# Substitutions in a minibinder against a pentapeptide repeat protein

The target is a protein containing pentapeptide repeats.

Target sequence: MKIEIKSHLTKSVLFTCELSEEFNRKSTSEQIGAAVLEAIKARVNLRYADLKGANLSNVNLRGTNLYGANLQYADLSTTDMDNANLSYAILKGANLRNTNLHGADLSSTKQYNTNLQCADLSFTNLRNANLYGANLRGANLRNTNLHCTDLHNTKLKGADLSNVNLRSPKPHNTNLRNNIQYLNPI

Starting binder: SDEEEIERLERRIMRGLQRAVRIVEDEEHENRIASILSFMAQPAPTVARERSQLRATLRELRELS

All structures here were modeled, and every statement about binding is a prediction from those models rather than a measurement.

## Q18A/V24I/E30Y

Q18A/V24I/E30Y was predicted to bind far more weakly than its parent, the starting binder. Before the change, binder Glu30 formed a salt bridge with target Arg137 and hydrogen bonds to the backbone of target Leu156 and Lys157. Binder Val24 rested against that lysine, while Gln18 only grazed the target. Tyrosine lacks glutamate's charge, but the variant could not be placed reliably enough to trace the cause.

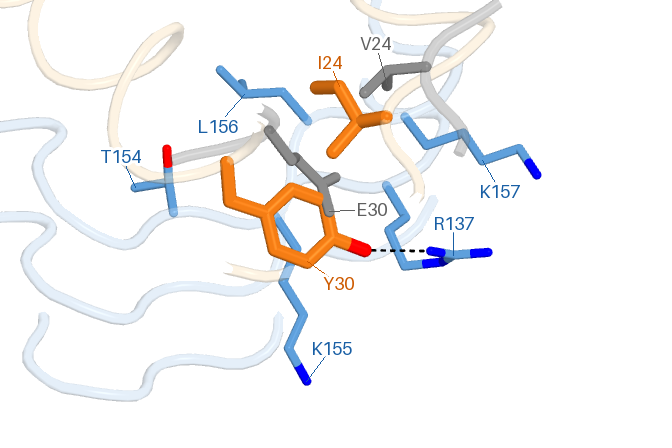
E30Y and V24I near target Arg137 and Lys157, with old side chains in gray, new ones in orange and target residues in blue. Here and below, any dashes link polar atoms that lie close in one sampled model; the discussion ignores those that don't recur across predictions.

## E30D/N31D/S35E

Predicted affinity fell with E30D/N31D/S35E. In the binder's second helix, Asp30 kept a hydrogen bond to the backbone of target Leu156 but lost target Arg137 and Lys157, suggesting that the charge needed glutamate's longer reach. Binder position 31 also lost its hydrogen bond to target Lys155, and position 35 remained peripheral.

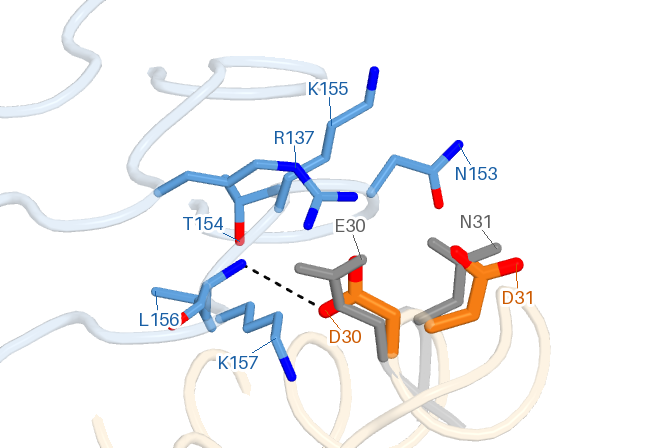
E30D and N31D with target Arg137, Lys155, Leu156 and Lys157.

## E30I/S35F/Q42S

E30I/S35F/Q42S was expected to hurt binding badly. Binder Ile30 could lie against target Lys157 but had no polar group to replace the carboxylate. Binder Ser42 gave up glutamine's contacts with target Cys148, Thr149 and Arg167. The pose shifted, and new packing between binder Phe35 and target His152 apparently did not compensate.

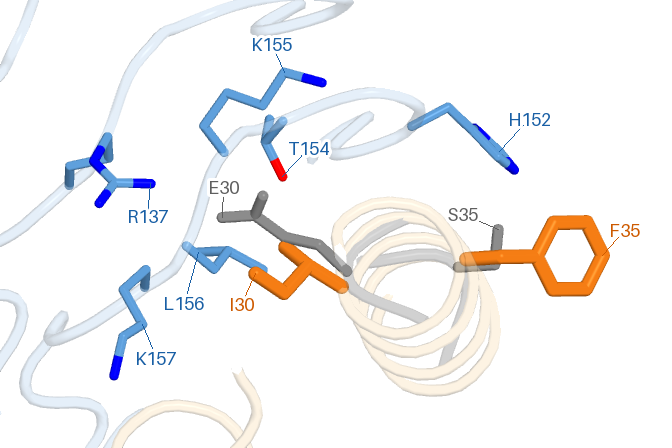
E30I and S35F with target Arg137, His152 and Lys157.

## E30D/Q42E/P43Q

The E30D/Q42E/P43Q variant was predicted to bind more weakly. Binder Asp30 again missed target Arg137. In the loop after the binder's second helix, both new residues lost the packing against target Cys148. The binder moved, breaking the salt bridge from its Glu25 to target Lys157.

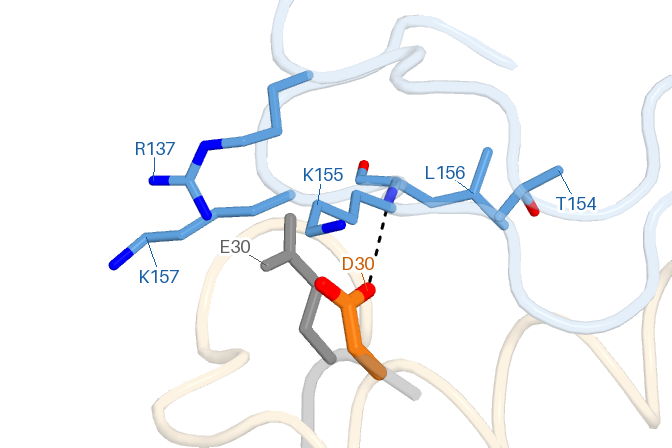
E30D with target Arg137, Lys155 and Leu156.

## E27W/A34N/A41L

Predicted affinity dropped sharply with E27W/A34N/A41L. In the parent, Glu27 paired with target Lys155, Ala34 packed on target Thr154, and Ala41 made a backbone-to-backbone hydrogen bond with target Cys148. Enlarging closely placed alanines may have crowded the interface, although no dependable pose emerged to show it.

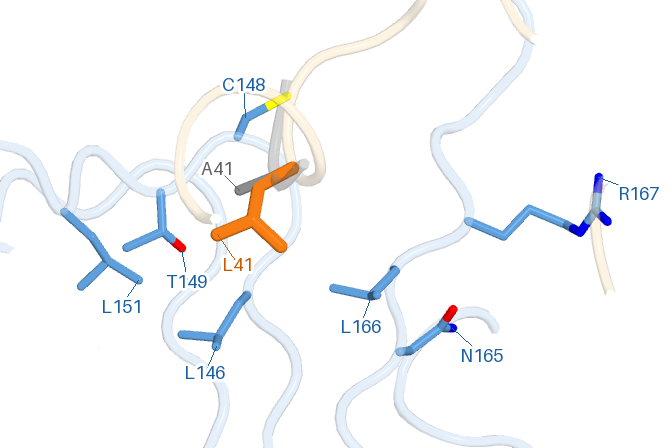
A41L with target Leu146, Cys148 and Leu166.

## E27D/A41N/V47M

E27D/A41N/V47M was predicted to impair binding severely. Binder Asn41 kept its backbone bond and added hydrogen bonds to target Leu146 and Thr149, but neighboring Gln42 lost its hold on target Cys148 and Thr149. Binder position 27 switched from target Lys155 to Arg137, and position 47 from target Lys170 to His172. The salt bridge from binder Glu25 also disappeared. New contacts can come at the expense of existing ones.

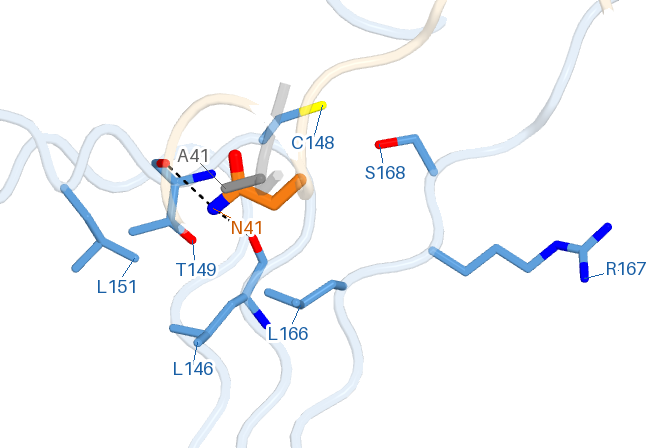
A41N with target Leu146, Cys148 and Thr149.

## M14F/N31S/L37V

M14F/N31S/L37V left predicted affinity about unchanged, and the parent was kept. Binder Phe14 packed on target Leu166 as methionine had. Binder Val37 retained target Leu151 and Leu156, while binder Val21 took over the contact with target Leu161. This leucine patch seemed to accept different nonpolar shapes. Binder Ser31 lost the hydrogen bond to target Lys155 without evident net cost.

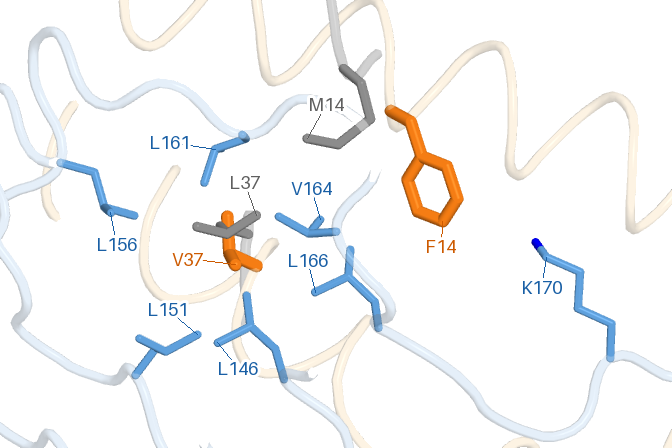
L37V and M14F with target Leu151, Leu156, Leu161 and Leu166.

## E27D/S38I/E50L

E27D/S38I/E50L was predicted to bind much more weakly. The binder's Ser38 had hydrogen-bonded to target His152 and the backbone of target Leu151, whereas isoleucine could only pack there. Binder Leu50 lost glutamate's salt bridges with target Arg167 and Lys170, and the pose shifted. Binder Asp27 still paired with target Lys155, making the other substitutions likelier causes.

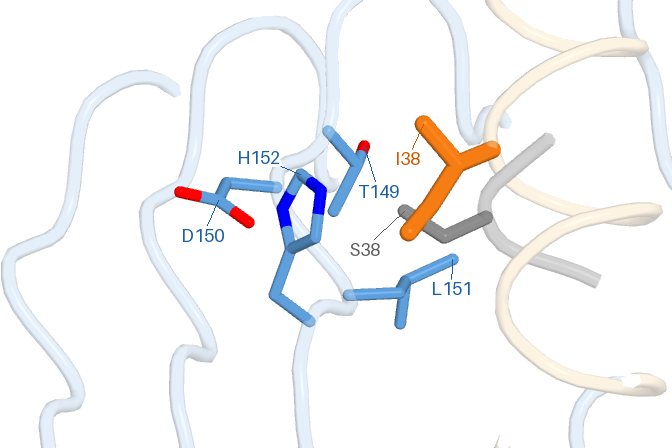
S38I with target Leu151 and His152.

## E27D/Q42M/E50Y

E27D/Q42M/E50Y was predicted to bind more tightly and became the parent. Binder Asp27 paired with target Arg137 instead of Lys155. Binder Met42 packed on target Cys148 without glutamine's hydrogen bonds, and binder Tyr50 had no stable contact. These changes did not readily explain the gain, but they suggested that the salt bridges from position 50 were dispensable.

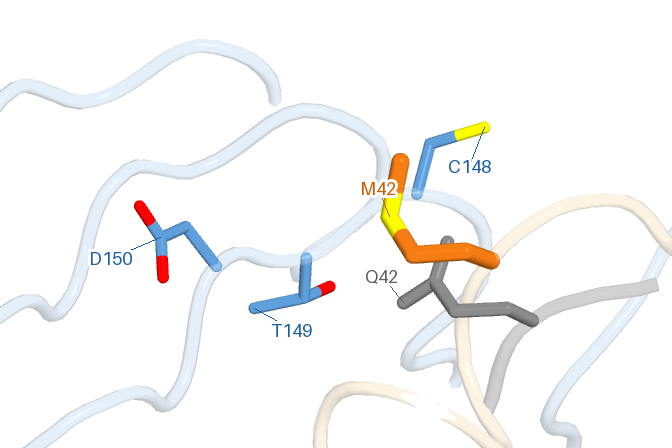
Q42M with target Cys148 and Thr149.

## E10S/A41E/A44V

Predicted affinity fell steeply with E10S/A41E/A44V, and no reliable pose was found. In the new parent, Glu10 paired with target Lys170, Ala44 brushed target Tyr182, and Ala41 sat against target Leu146 and Cys148. A larger, charged side chain at binder position 41 may have fitted poorly in that close approach.

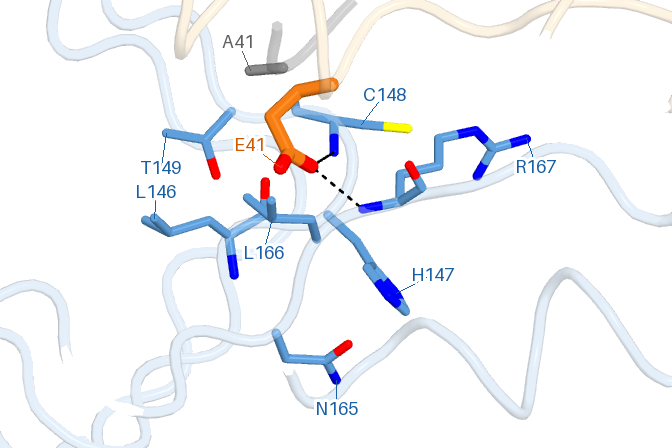
A41E with target Leu146 and Cys148.

## E7D/L58R/E60L

Predicted affinity rose greatly with E7D/L58R/E60L, and this variant became the parent. Binder Asp7 formed a salt bridge with target Arg167, where glutamate had engaged target Lys170. As the pose shifted, the binder's first helix gained packing: Ile6 on target Arg167, Glu10 on target Leu166, and Met14 on target Leu161. Some contacts were lost, including that of binder Met42 with target Cys148. Binder positions 58 and 60, in the third helix, had no lasting target contact before or after, so any effect of theirs was presumably indirect.

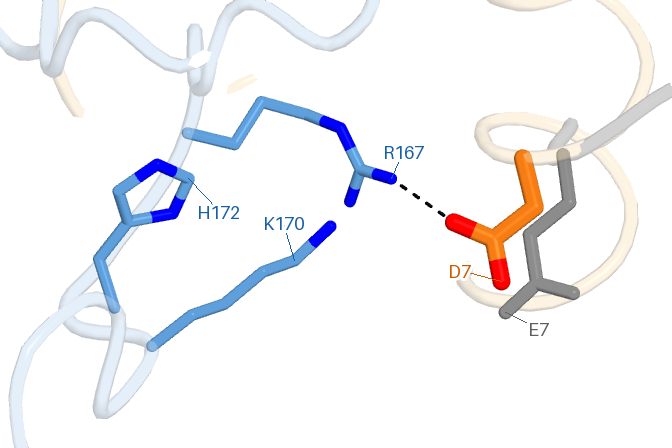
E7D with target Arg167 and Lys170.

## E10K/E30L/I33V

E10K/E30L/I33V was expected to hurt binding considerably. Binder Leu30 kept only packing on target Lys157, losing the salt bridge and hydrogen bonds. Binder Lys10 bonded to the backbone of target Leu166 but could not pair with target Arg167 as glutamate had. The smaller Val33 of the binder scarcely reached target Leu156.

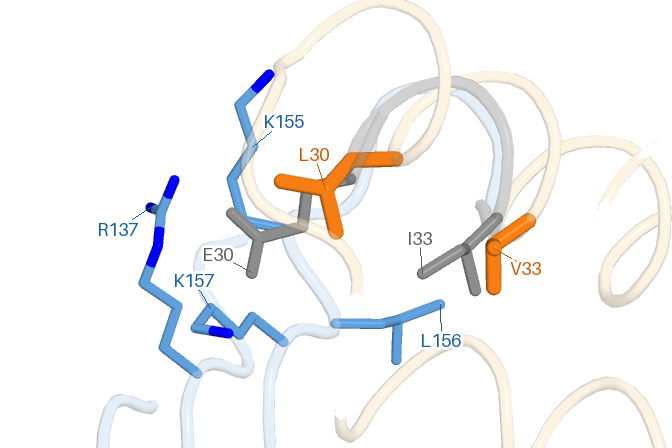
E30L and I33V with target Arg137, Leu156 and Lys157.

## D7E/D27E/R58L

The reversions D7E/D27E/R58L made little difference to predicted binding, so the parent stayed. Binder Glu7 lost the salt bridge to target Arg167, binder Glu27 returned to target Lys155, and position 58 still made no stable contact. Neither Asp7 nor Arg58 therefore seemed necessary for the preceding gain. That pointed tentatively to E60L, which was never tested alone and whose contacts offered no explanation.

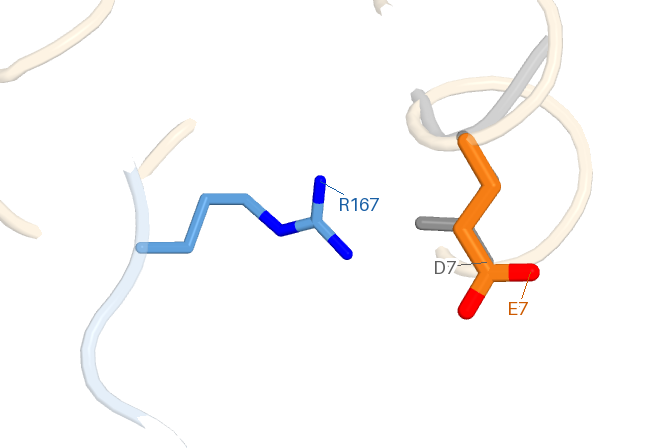
D7E with target Arg167.

## E10S/D27E/F39L

E10S/D27E/F39L was predicted to bind about as well as the parent and was not carried forward. Binder positions 10 and 27 lost their salt bridges to target Arg167 and Arg137, and position 39 lost a faint contact with target His152. Binder Met14 gained packing on target Val164. The lost bridges may have been redundant, since the binder had other acidic residues near both arginines.

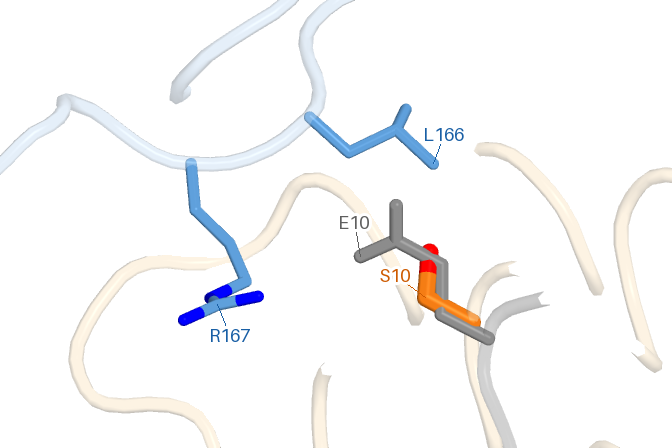
E10S with target Leu166 and Arg167.

## E10R/E25D/S38K

E10R/E25D/S38K was predicted to impair binding. Binder Arg10 placed a positive charge beside target Arg167, probably a greater liability than neutral serine. The shorter Asp25 of the binder lost the salt bridge to target Lys157. Binder Lys38 packed on target His152 but made none of serine's hydrogen bonds.

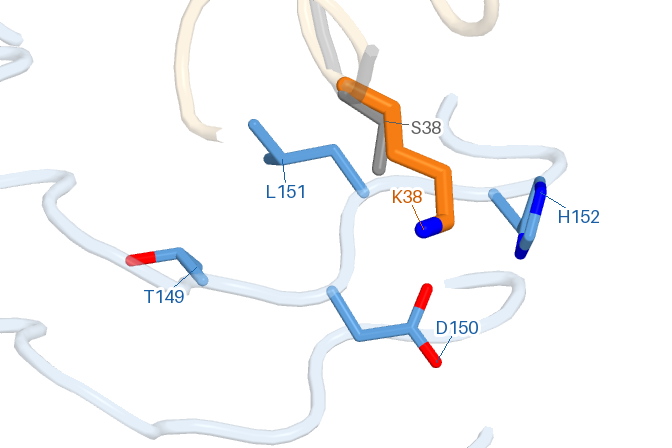
S38K with target Leu151 and His152.

## I6L/D27N/E30V

The I6L/D27N/E30V variant was predicted to bind far more weakly. Neutralizing binder positions 27 and 30 removed their salt bridges to target Arg137, and Val30 merely packed on target Leu156. Binder Leu6 made only glancing contact with target Arg167, while binder Ile33 and Ala34 lost their packing.

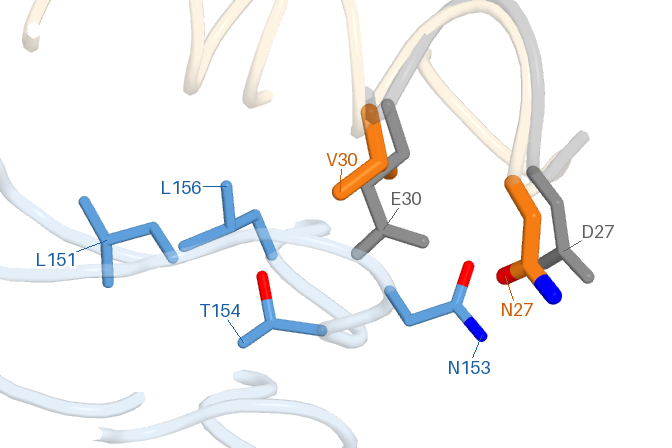
E30V and D27N with target Asn153, Thr154 and Leu156, the old binder overlaid on the new pose.

## The final design

The best design carried E7D/E27D/Q42M/E50Y/L58R/E60L. It was predicted to bind far more tightly than the starting binder, with a confidently modeled interface in which its Tyr50 now packed on target Arg167.

Final binder: SDEEEIDRLERRIMRGLQRAVRIVEDDEHENRIASILSFMAMPAPTVARYRSQLRATRRLLRELS

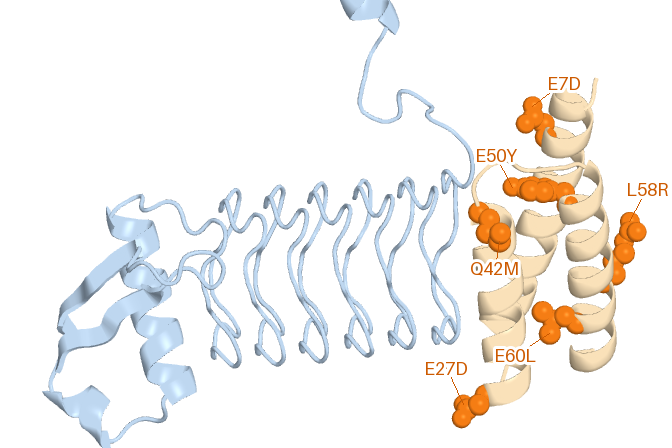
The final complex, with the target in pale blue, the binder in pale orange and side chains that differ from the start as orange spheres.

## What the predictions favor

The predictions favored glutamate at binder position 30, with the charge and length to join target Arg137 to the backbone of Leu156 and Lys157. They also favored a small hydroxyl at binder position 38, beside target Leu151 and His152, and alanine at position 41, where the backbone met target Cys148. Every variant that replaced one of these lost predicted affinity, although each carried other substitutions too.

Nonpolar side chains at binder positions 14, 21, 33, 37 and 40 covered target Leu151, Leu156, Leu161 and Leu166, with some freedom of shape at 14 and 37. Acidic residues at binder positions 7, 10, 25 and 27 complemented the target's arginines and lysines, though individual salt bridges from 7, 10 and 27 appeared expendable. The predictions argued against shortening or neutralizing binder Glu30, adding bulk at 38 or 41, and placing positive charge near target Arg167.